# Fitting a nanobody to human grifin

The surface of human grifin (GRIFIN) covered in this study consisted of several β-strands and their adjoining loops, where lysines and arginines lay among acidic, aliphatic and aromatic side chains.

Target sequence: MAVQSKAFCAGGLAPGWKLLVQGHADSGEDRFETNFLLETGDIAFHIKPRFSSATVVGNAFQYGRWGPEQVSSIFPLAPGEPFEIEVSWDAEHFHVYAPEHKVLQFPCRQRPLGATTRVRVLSDHCLAQVELAKRGLSWGDRGY

Starting nanobody: QVQLVESGGALVQPGGSLRLSCAASGFTFSDYAMRWYRQAPGKEREWVATISSDSGYTSYADSVKGRFTISRDDARNTVYLQMNSLKPEDTAVYYCTTEGFYDSGTFDYWGQGTQVTVSS

In silico complex, binder last:
């Protein structure tokens, strides 16, 4: 699996930002993940769709070990179809959305978000867009 | 077919030095951070050191700071761990790994490890 996108966030993650990933699910392989990384290589938030179980897994990797998984049965991908996943965050949670679905809400297990300085998307699927952006301030703000 | 092969482990006396190597293949090595972990008998595997993909950042567990140095050679797809001032508590099997392809409960890209023993 190859890195398809990475970003460095000087000063770390701040509330009011989101990551948007759009792509096309390949033949149902579990070779897609997004990692929010600290400079130590620890993972503040790992999110991975598992086609084999039709679940979305969230976890964190700290001090050389994975914590307990948080598993969602809301699975917004289908083999051979386009997909869209949005990750946003506040001081207490990472929030994962797909169109018309809240997929997962993952409590932050680590220090303040400011220690998380890198985002990396790994995929064998075809990705159309990977974008780190500030959430809009239009009417009907999504509330995160 | 990611492969990681650790080498350089040996028996050394306290205060001695040793350099471990990890040869990587099956992925674009220069795109990934590399890490060293170790596992002492009867203990959980613990993080030792990390080097970023561009070598611009290194970090270390408190127990090894000032004694261990992680480095990488992207032309040879190899990460190194220089271990100085070795202590008996450094005795462990040392593993290298990369930041990608983690799955909860599995580490699909671990090598076999290399044994370091520090004793008089």
């Amino acid at each position: 699996m190859a890195v398809q996108s990475k970003a460095f966030c000087a000063g770390g993650l701040a509330p009011g930002w989101k990551l948007l990933v759009q792509g096309h699910a390949d033949s149902g392989e579990d070779r897609f993940e997004t990692n929010f990384l600290l400079e130590t290589g620890d993972i503040a938030f790992h999110i991975k769709p598992r086609f084999s179980s039709a679940t979305v897994v969230g976890n964190a990797f700290q001090y050389g070990r994975w914590g307990p998984e948080q598993v969602s049965s809301i699975f917004p991908l289908a083999p051979g179809e386009p997909f869209e996943i949005e990750v946003s965050w506040d001081a207490e949670h990472f929030h994962v959305y797909a169109p018309e679905h809240k997929v997962l809400q993952f409590p932050c297990r680590q220090r303040p978000l400011g220690a998380t300085t890198r985002v990396r998307v790994l995929s064998d699927h075809c990705l159309a867009q990977v974008e780190l952006a500030k959430r809009g301030l239009s009417w009907g703000d999504r509330g995160y | 077919q990611v492969q990681l092969v650790e080498s350089g482990g040996a028996l050394v006396q306290p205060g001695g030095s040793l350099r471990l190597s990890c040869a990587a293949s099956g992925f674009t090595f220069s795109d990934y951070a590399m890490r060293w972990y170790r596992q002492a008998p009867g203990k959980e595997r613990e993080w030792v050191a990390t080097i970023s993909s561009d070598s611009g950042y290194t970090s270390y567990a408190d127990s090894v700071k000032g004694r261990f140095t992680i480095s990488r050679d992207d032309a040879r797809n190899t990460v190194y761990l220089q271990m100085n001032s070795l202590k008996p508590e450094d005795t462990a099997v040392y593993y290298c790994t990369t930041e990608g392809f983690y799955d909860s409960g599995t580490f699909d890209y671990w090598g076999q490890g290399t044994q370091v023993t520090v004793s008089s």

All structures and binding verdicts here came from prediction, not measurement. Each round edited the best design so far, called the parent. Numbering runs sequentially along each chain, without an antibody scheme.

## Round 1: A33D

The first edit replaced A33 in CDR1 of the starting nanobody, which had no reliable placement on grifin. In this parent, A33D left predicted binding as poor as before. The variant could not be placed reliably either, and it was dropped.

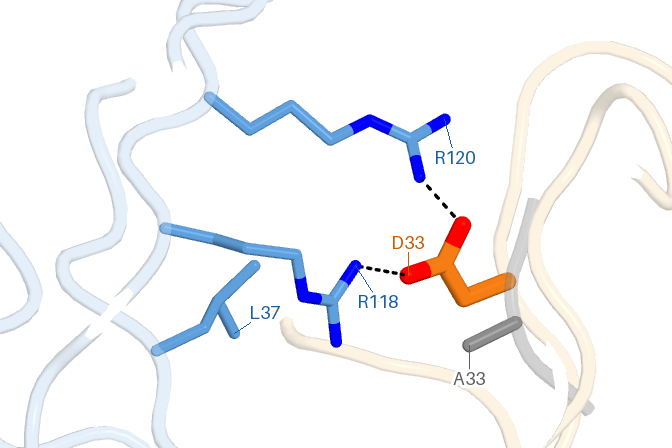
A33D is shown with target L37, R118 and R120, the old side chain in gray, the new in orange and target residues in blue. The close-ups each come from a single predicted structure, whose polar contacts are dashed; the description keeps to bonds found in a majority of the models.

## Round 2: T50Y/S53D/F101W

Two edits fell in CDR2 and one in CDR3, all at positions without assignable contacts. Predicted affinity afterwards stood far above the parent's, and all three were carried forward.

Binder Y50 rested against target T40 and G41, and D53 formed a salt bridge with target K6. W101 nestled among target A2, R31, F32, E33, L122, S123 and D124. Its broad indole ring plausibly supplied an anchor, although no edit's share was isolated.

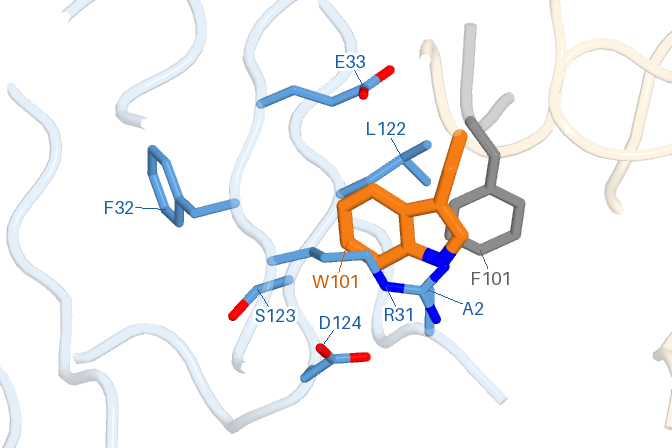
F101W is shown with target A2, R31, F32, E33, L122, S123 and D124.

## Round 3: S104T

In CDR3, S104 grazed target R50 and E69. For S104T, the computed binding verdict was unfavorable, and serine stayed.

Threonine hydrogen-bonded to both residues, but binder D31 and Y32 lost contacts with target Q4 and moved toward V3, while W101 left target A2. The branched side chain may have gained its local bonds at the expense of the wider fit.

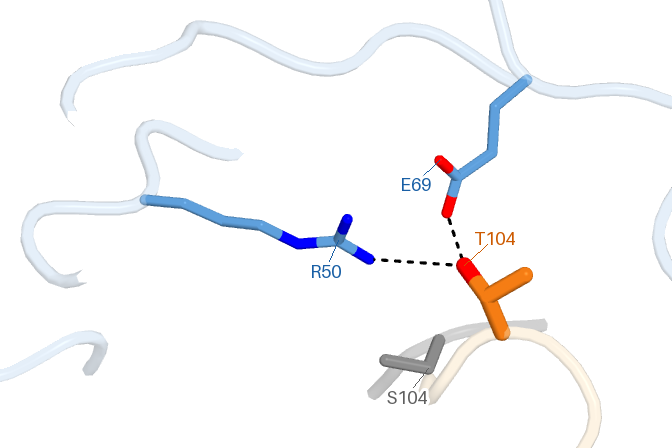
S104T is shown with target R50 and E69.

## Round 4: A33D/Y57S

Binder A33 had no persistent contact, while Y57 in CDR2 leaned on target E39. Together, A33D/Y57S shifted predicted binding favorably and gave the next parent.

D33 formed salt bridges with target R118 and R120, S57 still met target E39, and binder D31 paired with target K6. Added negative charge probably suited this basic patch once the nanobody had a settled position, which it lacked in round 1. Y57S may also have contributed.

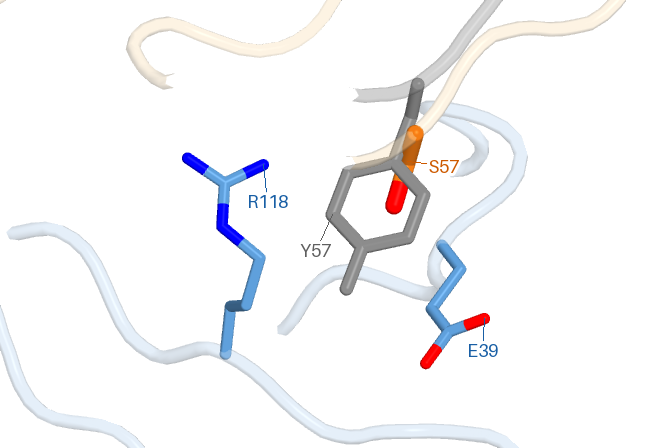
Y57S is shown with target E39 and R118.

## Round 5: E99M/S104R

In CDR3, E99 lay against target L122 and formed a salt bridge with R120, while S104 had no lasting partner. Modelled affinity after both edits was about level with that of the parent, which was retained.

M99 touched target I43, and binder Y102 gained packing against target V57 and N59. R104 approached the like charge of target R31. The new packing may have offset the poorer electrostatics.

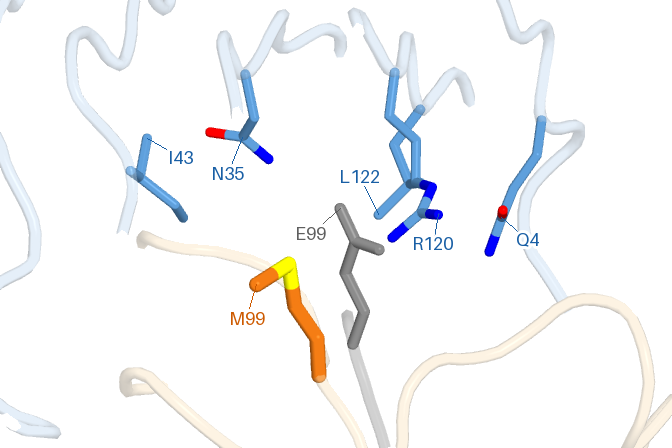
E99M is shown with target I43, R120 and L122.

## Round 6: Y32H/E99M/T106G

Y32 in CDR1 packed against and hydrogen-bonded to target Q4. In CDR3, E99 engaged target R120 and L122, and T106 brushed target W66. The predicted verdict on the three edits was unfavorable, and they were discarded.

The nanobody shifted. M99 met target I43, F61 and W66, and the G106 backbone bonded to that tryptophan, but H32 held no stable contact and binder D31 lost its salt bridge to target K6. Loosening CDR1 may have outweighed the gains.

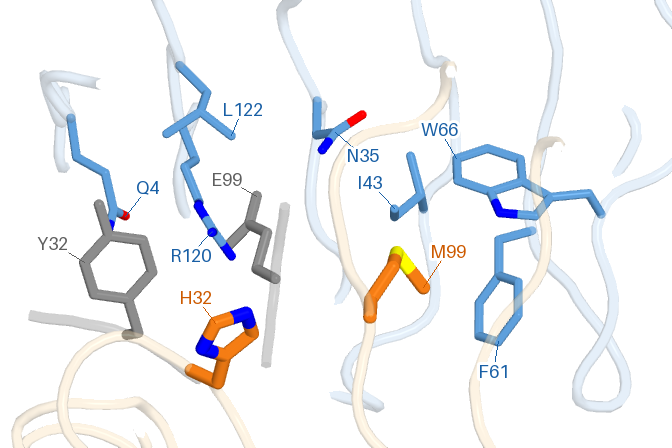
E99M and Y32H are shown with target Q4, I43, F61, W66 and R120.

## Round 7: D53Y/D103Y/D108E

All three binder aspartates made salt bridges: D53 with target K6, R118 and R120, and in CDR3, D103 with target K48 and D108 with target R31. Replacing them left predicted binding about where it was, so the parent remained.

Y53 lay against target K6 and R120, Y103 found no regular partner, and E108 preserved its bridge. Ring packing along the long basic side chains may have compensated for lost charge pairs.

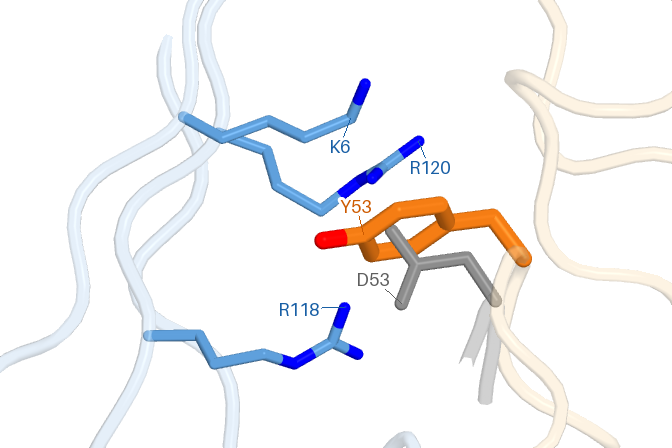
D53Y is shown with target K6, R118 and R120.

## Round 8: E99M/T106G

These edits again replaced binder E99, beside target R120 and L122, and T106, at the edge of target W66. Expected affinity stood roughly level with the parent's, and the pair was not kept.

M99 only skimmed target I43, as G106 did target W66. This variant differed from round 6 solely in retaining Y32, which implicated the histidine in that earlier decline.

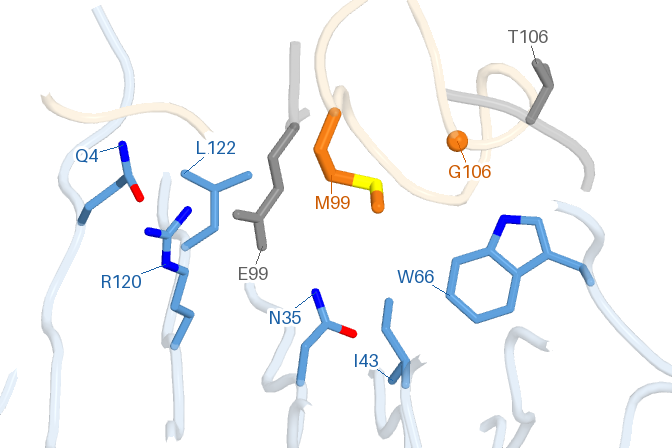
E99M and T106G are shown with target I43, W66, R120 and L122.

## Round 9: T98K/E99M

T98 in CDR3 made no sustained contact, while its neighbor E99 still engaged target R120 and L122. For T98K/E99M, the computed binding verdict was favorable, and the variant became the parent.

M99 settled against target I43 and F61, a nonpolar pair suited to methionine. Target R118 exchanged its bonds to binder D33 and Y50 for bonds to D54 and S57. Since E99M had brought no gain in other combinations, K98 may have helped indirectly, but it had no stable target contact to explain how.

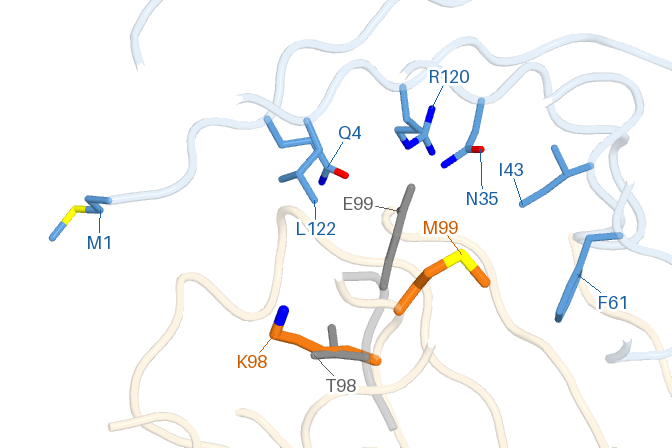
E99M and T98K are shown with target I43, F61, R120 and L122.

## Round 10: Y32W

Binder Y32 now made only glancing contact with target Q4 and L122. Placed in this parent, Y32W left modelled binding essentially unchanged and was not adopted. W32 rested on target L122, suggesting that another large aromatic ring could fit without adding much.

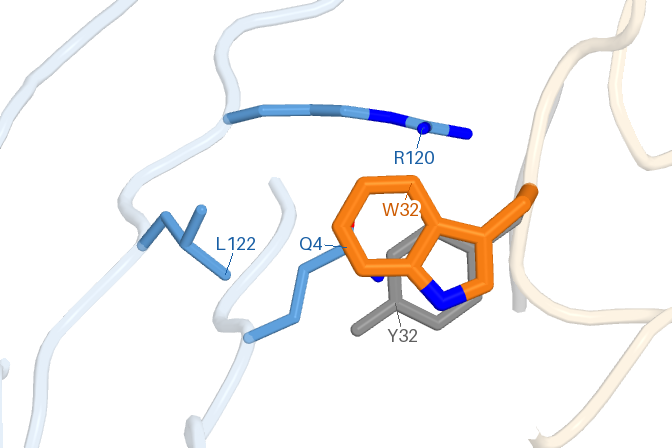
Y32W is shown with target Q4, R120 and L122.

## Round 11: S104R

Binder S104 lightly touched target R31. Predicted affinity after S104R was close to the parent's, and serine was retained. The arginine formed a salt bridge with target E69 but also neared target R50, so attraction and repulsion may have cancelled.

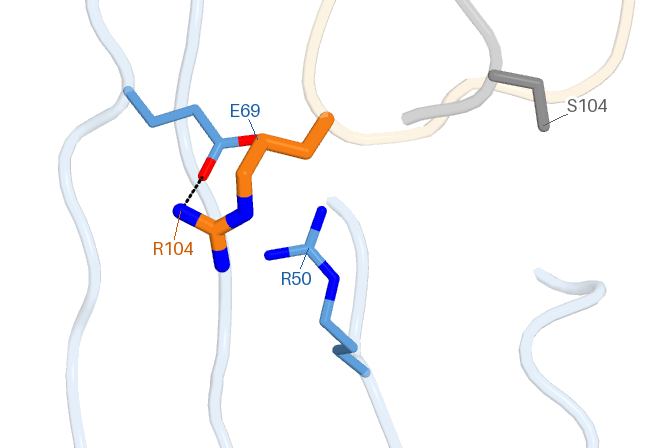
S104R is shown with target R50 and E69, with the old binder laid onto the new pose.

## Round 12: D31S/Y32W

In CDR1, D31 bonded through its backbone to target Q4 and K6 and paired its charge with that lysine, while Y32 grazed target Q4 and L122. The predicted verdict on the pair was neutral, and the parent stood.

The S31 backbone bonded to target K6 and R120, and W32 met target L122. Binder D33 and D53 took over the pairing with target R118 from D54, perhaps offsetting the lost lysine bridge.

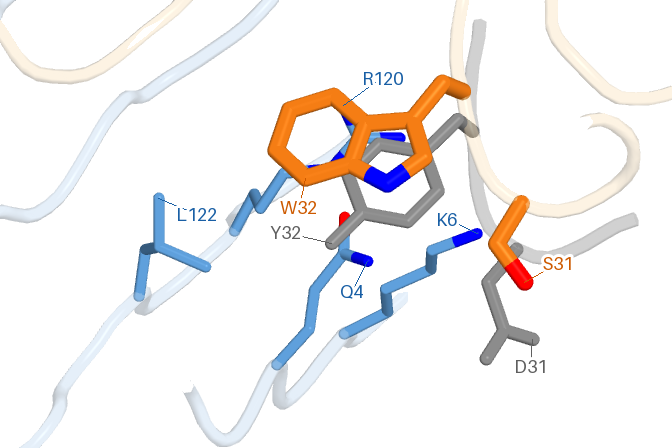
D31S and Y32W are shown with target Q4, K6, R120 and L122.

## Round 13: D103Q

Binder D103 touched target K48 and formed a salt bridge with R50, but sat near the target's acidic E69. D103Q scarcely moved predicted binding and was set aside. Glutamine made no lasting contact, so it probably shed an attraction and a repulsion together.

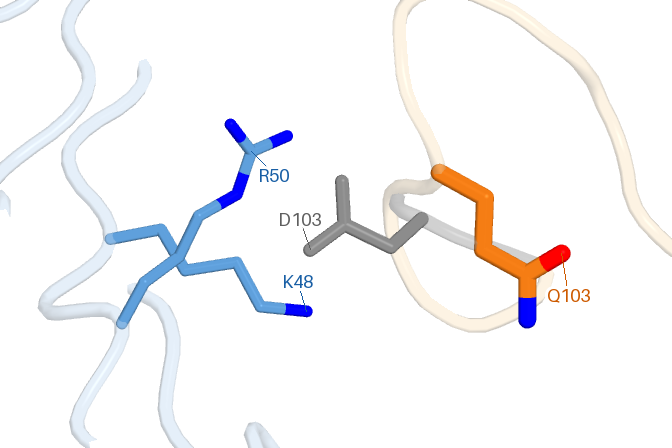
D103Q is shown with target K48 and R50.

## Round 14: D31S

Binder D31, with its backbone bonds to target Q4 and K6 and its salt bridge to the latter, was now edited alone. Computed affinity stayed about level with the parent's, and the edit was not kept. Serine preserved both backbone bonds, suggesting that the charge here was dispensable.

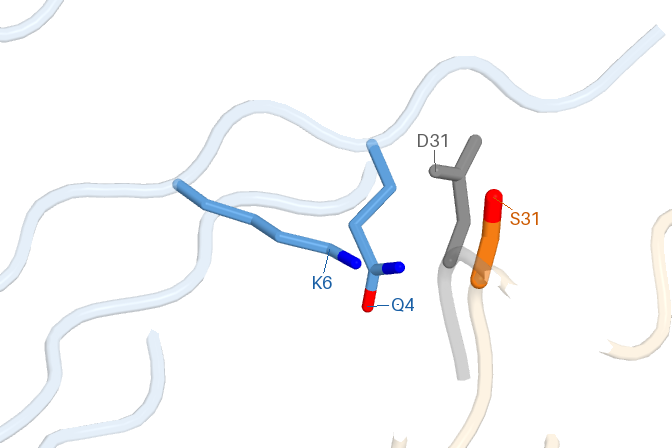
D31S is shown with target Q4 and K6.

## What the predictions favored

The best design came from round 9 and carried A33D/T50Y/S53D/Y57S/T98K/E99M/F101W. It had a confidently modelled interface and far better predicted binding than the start.

Final sequence: QVQLVESGGALVQPGGSLRLSCAASGFTFSDYDMRWYRQAPGKEREWVAYISDDSGSTSYADSVKGRFTISRDDARNTVYLQMNSLKPEDTAVYYCTKMGWYDSGTFDYWGQGTQVTVSS

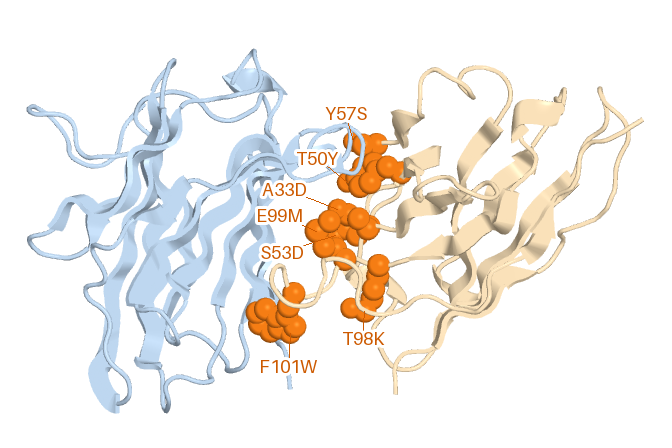
The final complex is shown with grifin in pale blue, the nanobody in pale orange and side chains differing from the start as orange spheres.

The predictions favored a binder with large aromatic rings in CDR3: W101 beside target F32 and L122, and the unedited Y102 across target H46, K48, V57, N59, W66 and E69. Binder Y50 covered the target loop at T40 and G41, with a small serine at binder position 57. Acidic side chains at binder 33, 53 and 54 complemented target K6, R118 and R120, while nonpolar M99, accompanied by K98, reached target I43 and F61. Every gain came from combined edits, so individual credit remained uncertain.

Not every salt bridge was needed, as variants lacking the charge at binder 31, 53 or 103 held level. The changes to avoid, according to the predictions, were threonine at binder 104 and histidine in place of a larger aromatic ring at 32, both of which accompanied disturbed CDR1 contacts.